Substitutions in a minibinder against SarZ

The target is SarZ, a helix-turn-helix transcriptional regulator from Bacillota. Its sequence is: MTIEKAITHINENWTDIYHHLHYVHQENISHQAIRILQRIEKKSKTKIGDLAAYLQVSHNTASEHIKRLIAKELVSKQRSPKDERQVLVVLTEKGTNILHRHTRLDTEKLKKLLESMEVSEVKAIEKAFSLLSEEAKNVFNS

The starting design is a minibinder of 83 residues: GNLREARRIVQEENKRTFFEIFDLRLTAGDVEDRIEFIEADDGAEDKEGKLAFLRALYKKINDRIAELQALEKEYTDWLKENQ

The two are predicted to dock like this:
């Protein structure tokens, strides 16, 4: 087995996995919207200024993005319990759902598939994904 | 033989169709964001012309998505009937 063949097989297998195990996509969402939702989920206590810095845009531009996401019910504003002048941006349940539908495998499809397999096969898959995930984090500091 | 190869080809076309739809949905979202930004910009040059163009593009992208979804169903149905 060569590294080039392994790269091909991993990519082909991943696209097959995603194609068959993805959530049904029912909404159009922009690249920028997905980036914003992911950042909010990853970091607690997100302010508009934090998003502006992350996206490398003006505060006004970030605020316009947030207004649109609020109108779509994907995020909401909360006042900080520690400082009521501080406004935080948080995901709604709908925002979390849409984000996960674009970034994760469908839990029910994955459950159905894994339940049809031997326990040893499920463990092998889990171990392989963990190994690759940990190595990727170690090498690329994600 | 021939059935196995035909199934392989259809499966690959179905996968290509899925990812094309995936990309088009992101593009449609980007166009929608652009429309919303221009709608909010009171000083935009040729605002009406830009919006007309972008709204036509948005419709075209969504029409293409609908065409591909119909094709995706056709491939899925064929695969079910040709086990």
């Amino acid at each position: 087995m060569t590294i080039e063949k392994a790269i091909t097989h991993i990519n082909e297998n991943w696209t097959d996995i995603y194609h068959h195990l993805h959530y049904v996509h029912q909404e159009n969402i922009s690249h920028q919207a997905i980036r914003i939702l992911q950042r909010i989920e990853k970091k607690s206590k997100t302010k508009i200024g934090d998003l502006a810095a992350y996206l490398q845009v003006s505060h006004n531009t970030a605020s316009e993005h947030i207004k649109r996401l609020i109108a779509k019910e994907l995020v909401s504003k909360q006042r900080s319990p520690k400082d009521e002048r501080q406004v935080l941006v948080v995901l709604t349940e709908k925002g979390t759902n849409i984000l996960h539908r674009h970034t994760r495998l469908d839990t029910e499809k994955l459950k159905k598939l894994l339940e049809s397999m031997e326990v040893s096969e499920v463990k092998a898959i889990e171990k392989a994904f963990s190994l690759l995930s940990e190595e990727a984090k170690n090498v690329f500091n994600s | 033989g021939n059935l196995r190869e035909a199934r392989r080809i259809v499966q690959e076309e179905n996968k290509r169709t899925f990812f094309e739809i995936f990309d088009l949905r992101l593009t449609a979202g980007d166009v929608e964001d652009r429309i919303e930004f221009i709608e909010a910009d009171d000083g935009a040059e040729d605002k009406e012309g830009k919006l007309a163009f972008l709204r036509a593009l948005y419709k075209k992208i969504n029409d293409r998505i609908a065409e591909l979804q119909a094709l995706e169903k056709e491939y899925t149905d064929w695969l079910k009937e040709n086990q």

The site spans a target helix carrying Thr15, Asp16, Tyr18 and His19, a loop leading through Asn28, Ile29 and Ser30 to His31, and a helical patch formed by Glu64, His65, Arg68 and Lys72. The binder meets it mainly with its first helix.

All structures and binding outcomes here come from computed predictions of the interface, not from measurement. Each variant is built on and compared with the reference, the best design so far, which is initially the starting design.

1. Binder Phe19 rests against target Thr15 and Tyr18, and binder Asp33 hydrogen-bonds to target Ser30. Does binding rise after F19Y and D33F? Prediction: No, it falls. Tyr19 keeps both contacts and adds a hydrogen bond to the Thr15 backbone, while Phe33 touches target Ser30 and His65 without bonding. Losing the Ser30 bond is a plausible cause, though the two substitutions cannot be separated.

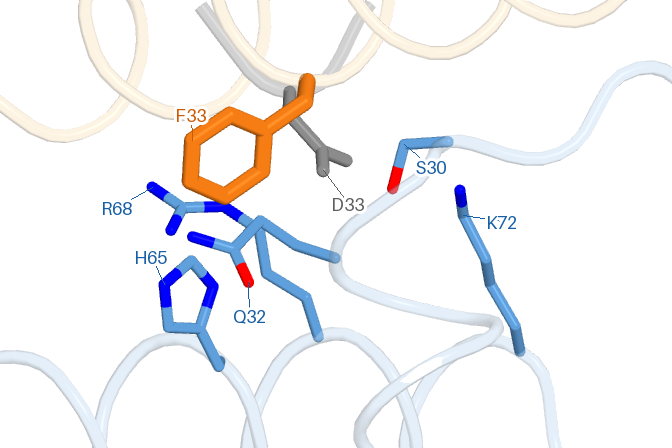
D33F is shown with target Ser30, His65 and Arg68, the old side chain in gray, the new in orange and target residues in blue. These views use one predicted model apiece and draw its polar contacts as dashes; the discussion ignores those that don't recur across predictions.

2. Binder Phe18 lies against target Tyr18, His19 and His22, and binder Asp33 bonds to target Ser30. Would you expect F18M with D33E to loosen the binder's hold? Prediction: No, it tightens, and this variant becomes the reference. Met18 touches the same residues, while the longer Glu33 keeps the hydrogen bond and also packs against Ser30. Either methionine's flexibility or glutamate's reach could improve the fit.

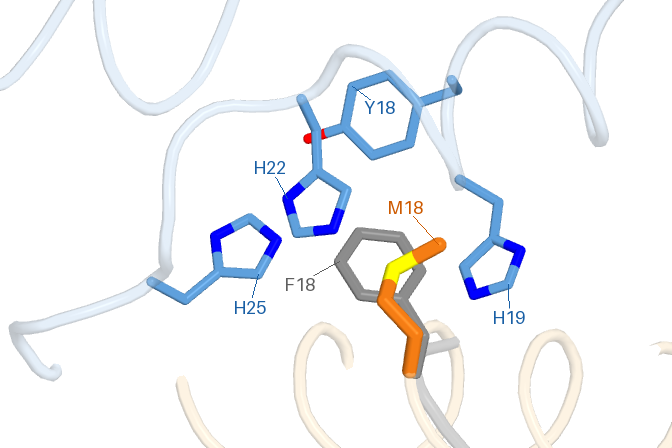
F18M is shown with target Tyr18, His19 and His22.

3. Binder Phe37 sits against target Glu64, His65 and Arg68. Does F37N compromise binding? Prediction: Yes, binding is compromised. Asn37 hydrogen-bonds to Arg68 but gives up the ring's packing, which a small neutral side chain apparently cannot make up for.

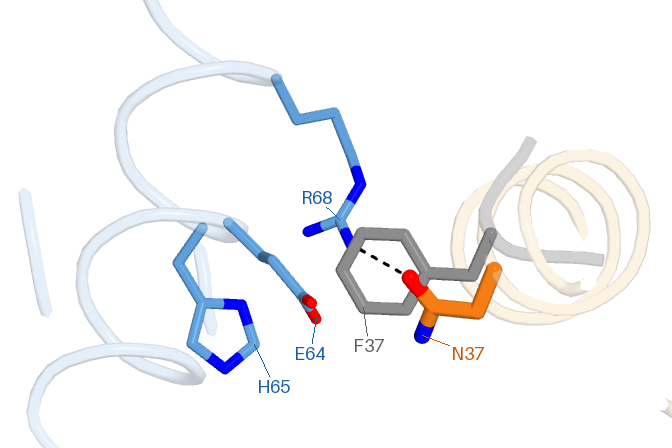
F37N is shown with target Glu64, His65 and Arg68.

4. Binder Arg25 lies along target His25 and Gln26 and hydrogen-bonds to Asn28. Binder Asp30 touches target Ser30 and bonds to both the backbone and side chain of His31. Does R25L with D30N strengthen or weaken binding? Prediction: It weakens it greatly. No reliable bound arrangement emerges, so the new contacts are unknown. Leucine's side chain cannot hydrogen-bond and asparagine lacks aspartate's charge, so either could undo the grip on the loop.

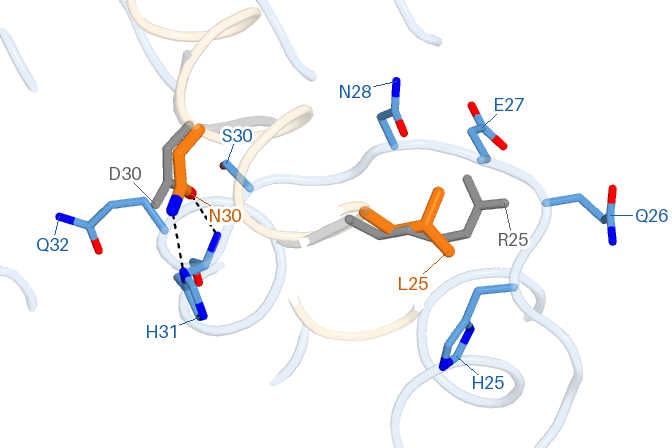
D30N and R25L are shown with target His25, Asn28, Ser30 and His31.

5. Binder Arg25 and Glu33 hydrogen-bond to target Asn28 and Ser30, respectively. Does binding rise after R25F and E33N? Prediction: No, it falls sharply. The binder cannot be placed with confidence. Both substitutions alter polar partners of the loop, which may explain the loss, but neither can be singled out.

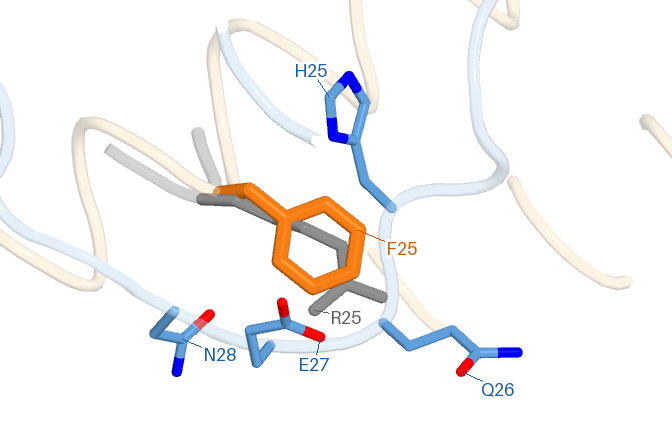
R25F is shown with target His25, Gln26 and Asn28.

6. Binder Glu32 only grazes target Asn28 and Lys72. Would you expect E32D to loosen the hold? Prediction: No, the hold is about the same, and the reference stays. Asp32 just brushes Lys72. Shortening a side chain so loosely engaged probably costs little.

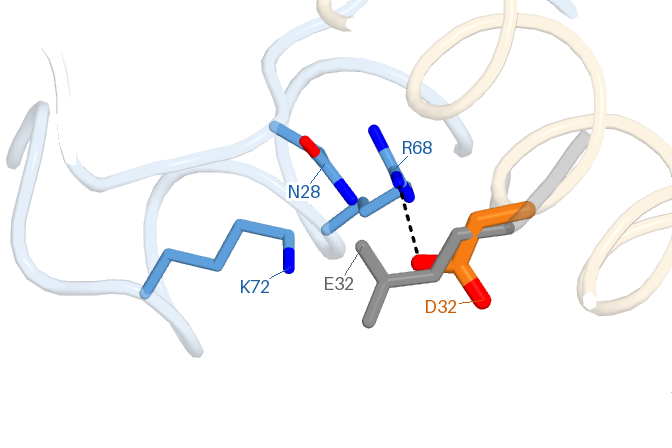
E32D is shown with target Asn28, Arg68 and Lys72.

7. Binder Glu33 touches and hydrogen-bonds to target Ser30. Does E33R compromise binding? Prediction: Yes, severely. There is no dependable model of the complex to inspect. A likely reason is that arginine brings bulk and positive charge near target Arg68 while removing the acid that pairs with Ser30.

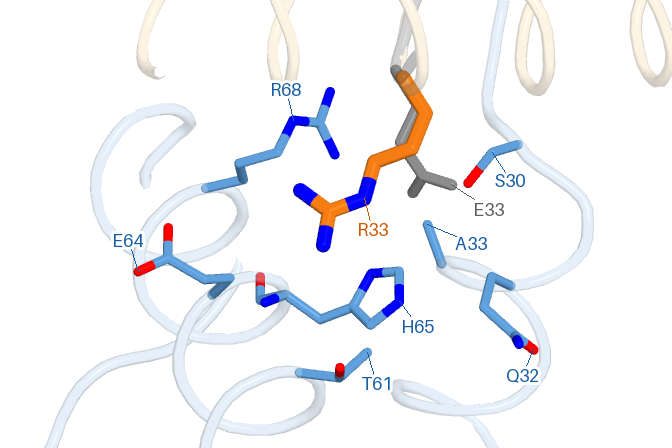
E33R is laid onto the earlier design's pose, beside target Ser30, His65 and Arg68.

8. Binder Phe37 contacts target Glu64, His65 and Arg68, while Asn62, on the binder's second helix, hydrogen-bonds to target Asn28. Does F37Y with N62W strengthen or weaken binding? Prediction: It weakens it greatly. Tyr37 bonds to His65 and touches Arg68 but leaves Glu64. Trp62 meets Asn28 without a hydrogen bond, and binder Ala28 loses contact with that residue. The large indole may crowd the loop, though tyrosine could share the blame.

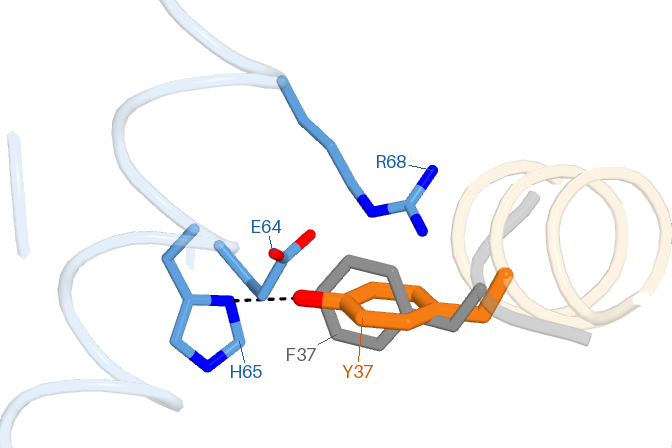
F37Y is shown with target Glu64, His65 and Arg68.

9. Binder Leu26 nestles against target Ile29 and His31, and binder Phe37 against target Glu64, His65 and Arg68. Does binding rise after L26N and F37D? Prediction: No, it stays roughly flat, and neither substitution is kept. Asn26 bonds to the Ile29 backbone and still touches His31, Asp37 forms a salt bridge with Arg68, and binder Phe22 reaches target His102. These gains may offset the lost packing.

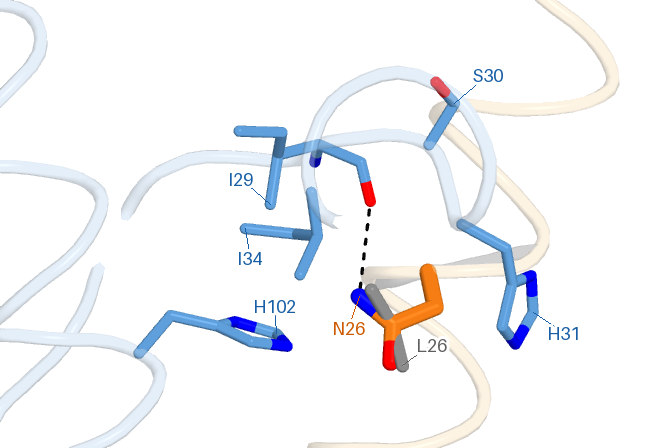
L26N is shown with target Ile29, His31 and His102.

10. Binder Lys15 hydrogen-bonds to target Thr15, touches His19 and forms a salt bridge with Asp16. Binder Phe37 covers target Glu64, His65 and Arg68. Would you expect K15L with F37L to loosen the hold? Prediction: Yes, it loosens drastically. Leu15 touches only target Tyr18 and Leu37 only Arg68, while binder Asn14 and Phe19 lose target His19 and Thr15, respectively. Weakening both ends of the interface at once probably accounts for the size of the drop.

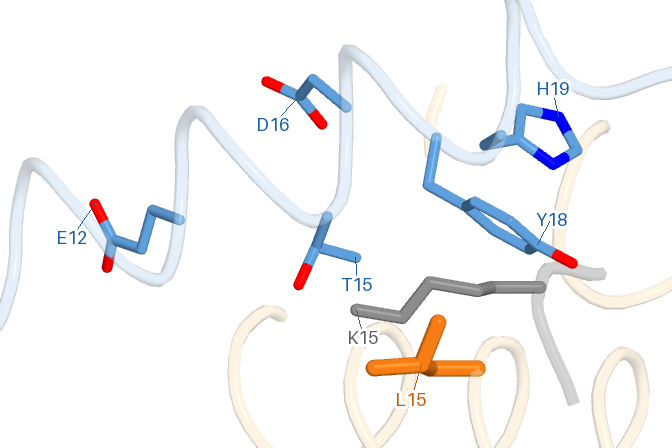
K15L is shown with target Thr15, Asp16, Tyr18 and His19.

11. Binder Arg25 runs along target His25 and Gln26 and bonds to Asn28. Does R25Q compromise binding? Prediction: Yes, it does. Gln25 only skims target His25, Asn28 and Ile29. Polarity alone seems insufficient when the side chain fails to settle against the loop.

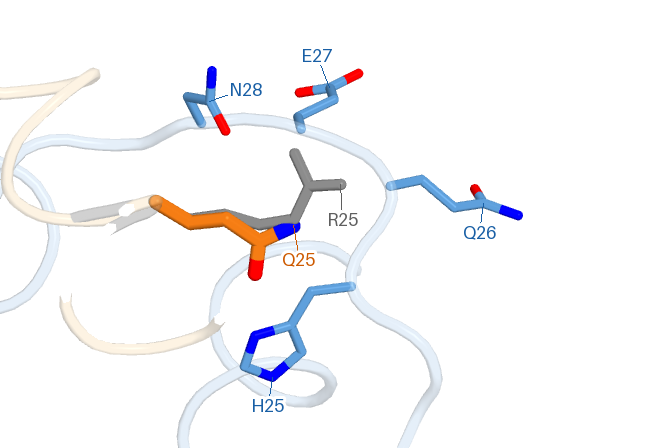
R25Q is shown with target His25, Gln26 and Asn28.

12. Binder Glu36 forms a salt bridge with target Lys72, and binder Phe37 lies on target Glu64, His65 and Arg68. Does E36R with F37K strengthen or weaken binding? Prediction: It weakens it greatly. Arg36 rests against Arg68, which Lys37 hardly reaches. The salt bridge and aromatic packing are gone, and the added positive charges are probably repelled by Arg68 and Lys72.

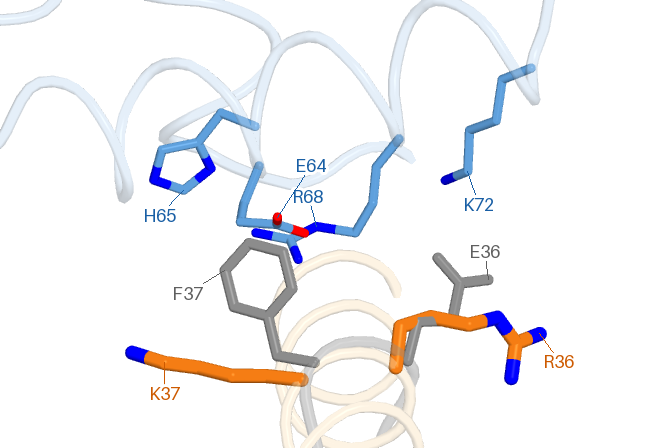
F37K and E36R are shown with target Glu64, His65, Arg68 and Lys72.

13. Binder Lys15 bonds to target Thr15, pairs with Asp16 and touches His19. Does binding rise after K15R? Prediction: No, it falls. Arg15 preserves the salt bridge and packing but loses the hydrogen bond to Thr15, suggesting that the geometry of lysine's tip matters as well as its charge.

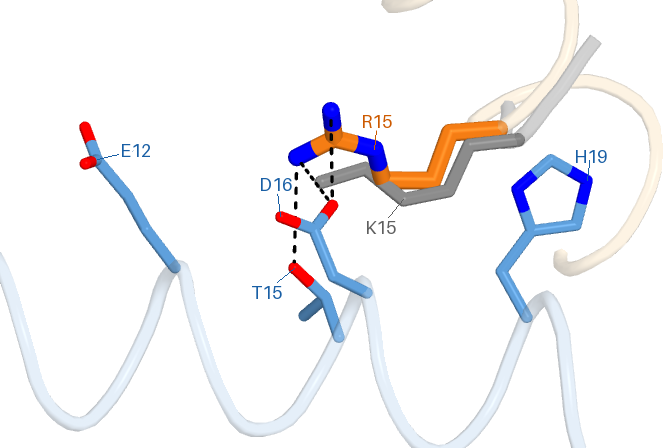
K15R is shown with target Thr15, Asp16 and His19.

14. Binder Arg25 contacts target His25 and Gln26 and hydrogen-bonds to Asn28. Would you expect R25H to loosen the hold? Prediction: No, it tightens, and this variant becomes the reference. The new histidine keeps those contacts and adds a hydrogen bond to the backbone of target His25, plus a backbone-to-backbone bond with target Ile29. Its compact ring may let the loop sit closer, outweighing the contact that binder Phe37 loses with target His65.

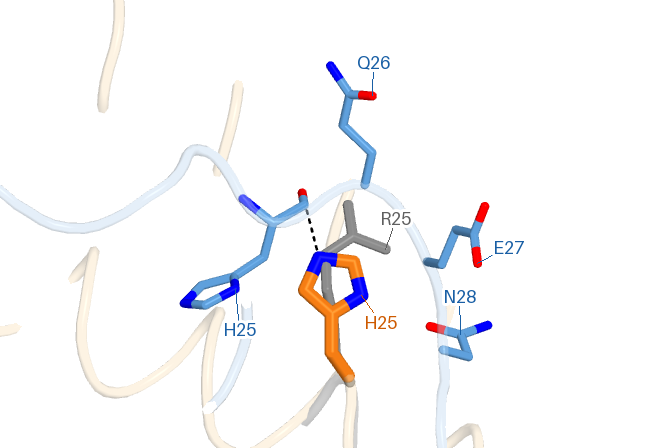
R25H is shown with target His25, Gln26, Glu27 and Asn28.

15. Binder Phe22 now leans on target His25. Does F22M compromise binding? Prediction: No, binding is about the same, and the reference keeps Phe22. Met22 lies against target Tyr18 instead, apparently trading one packing contact for another of similar worth.

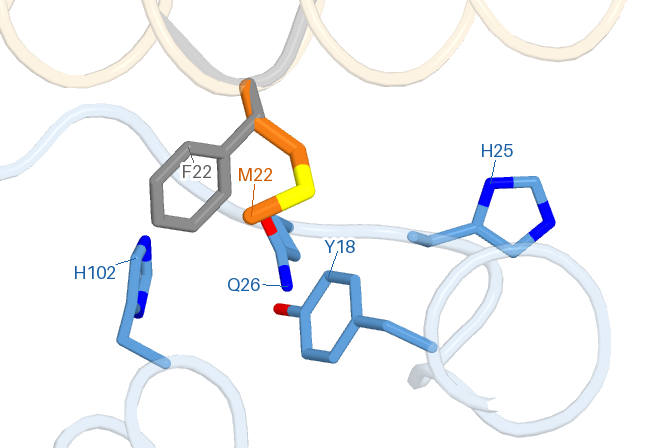
F22M is shown with target Tyr18, His25, Gln26 and His102.

16. Binder Glu36 has a salt bridge with target Lys72 and a backbone hydrogen bond to Arg68. Does E36F strengthen or weaken binding? Prediction: It strengthens it, and this variant becomes the reference. Phe36 packs against target Lys67 and Arg68, whose long carbon chains can support a ring. Binder Glu32 gains a salt bridge with Arg68, binder Phe37 regains target His65, and binder His25 reaches target Glu27, so the benefit may be partly indirect.

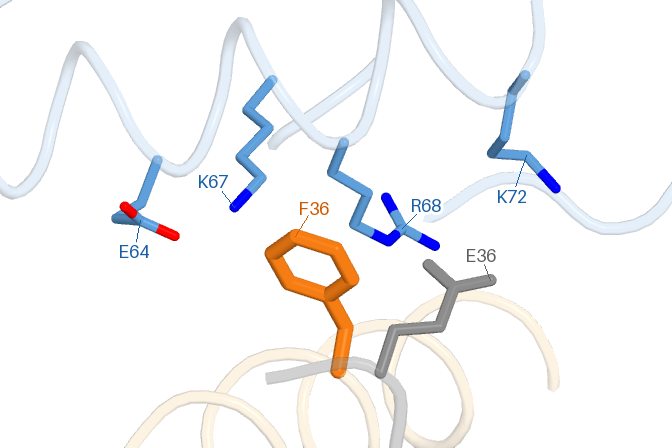
E36F is shown with target Lys67, Arg68 and Lys72.

17. Binder Glu33 now both hydrogen-bonds to target Ser30 and forms a salt bridge with Arg68. Does binding rise after E33L? Prediction: No, it falls steeply. Leu33 touches target Ser30 and His65 but can make neither polar interaction, and binder Lys15 loses target Thr15. Packing seems a poor replacement for the acid here.

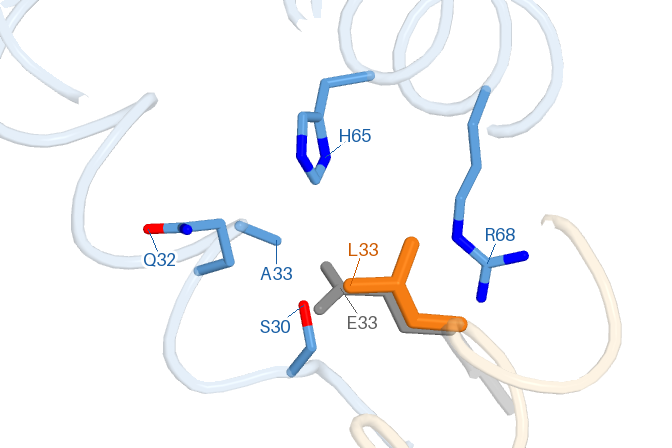
E33L is shown with target Ser30, His65 and Arg68.

18. Binder Phe36 spans target Lys67 and Arg68. Would you expect F36V to loosen the hold? Prediction: Yes, it loosens. Val36 reaches only Arg68, which suggests that this position needs size as well as a nonpolar surface.

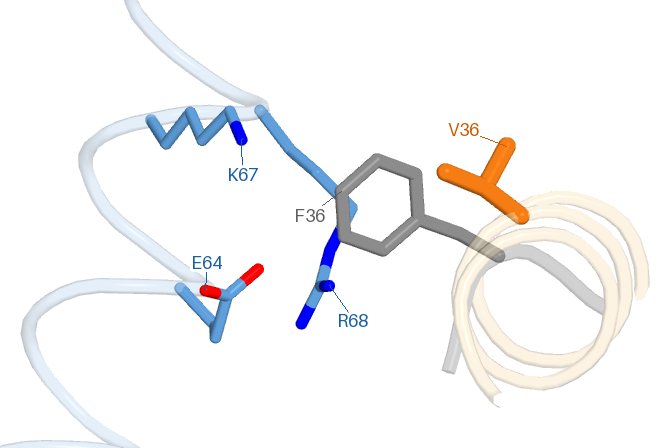
F36V is shown with target Glu64, Lys67 and Arg68.

19. Binder Leu26 sits against target Ile29 and His31. Does L26Y compromise binding? Prediction: Yes, binding is compromised. Tyr26 keeps both contacts and hydrogen-bonds to target His102, and binder Phe22 and His25 gain loop contacts. However, binder Lys15 loses its bond to target Thr15, and binder Met18 leaves target Tyr18. The larger ring may shift the helix, improving local contacts at the expense of distant ones.

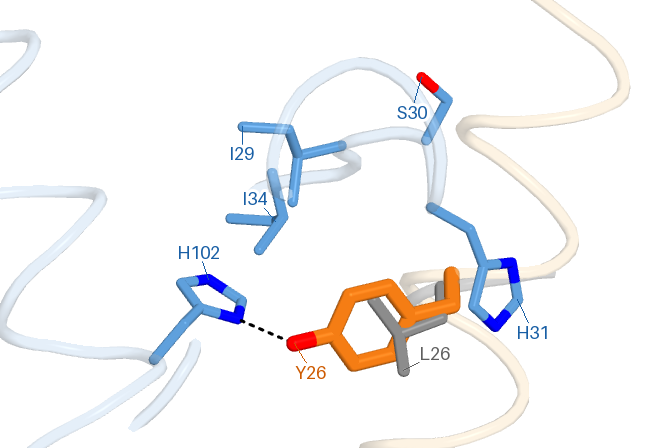
L26Y is shown with target Ile29, His31 and His102.

The best design is variant 16, which carries F18M, R25H, D33E and E36F. It is predicted to bind far better than the starting design, with a confidently modelled interface. Its sequence is: GNLREARRIVQEENKRTMFEIFDLHLTAGDVEERIFFIEADDGAEDKEGKLAFLRALYKKINDRIAELQALEKEYTDWLKENQ

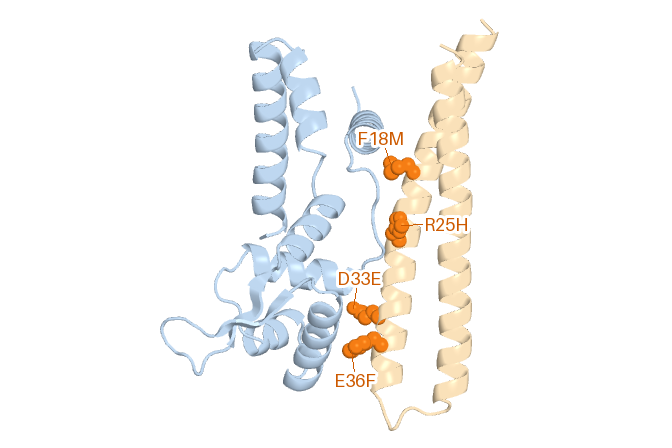
The final complex is shown with the target in pale blue, the binder in pale orange and the side chains that differ from the start as orange spheres.

What does SarZ want from a binder? At the center of the site, the predictions favor polar side chains that hydrogen-bond to the loop. Histidine does best of those tried at binder position 25, engaging target Asn28 and the loop backbone. Glutamate at binder position 33 links target Ser30 and Arg68. The best design also retains binder Asp30 against target His31 and binder Asn62 against target Asn28, though neither is tested alone.

At one end, the predictions favor binder Lys15 for target Thr15 and Asp16, followed by nonpolar packing from binder Met18, Phe19, Phe22 and Leu26, with methionine tolerated at position 22. At the other, they favor aromatic rings: binder Phe36 against target Lys67 and Arg68, and binder Phe37 against target Glu64 and His65. Nearby, binder Glu32 pairs with target Arg68 and Lys72.

The predictions disfavor positive charge near target Arg68 and Lys72, nonpolar residues in place of the loop's hydrogen-bonding partners, and a small nonpolar side chain at binder position 36. They also argue against tyrosine at binder position 26, whose added contacts come with losses elsewhere.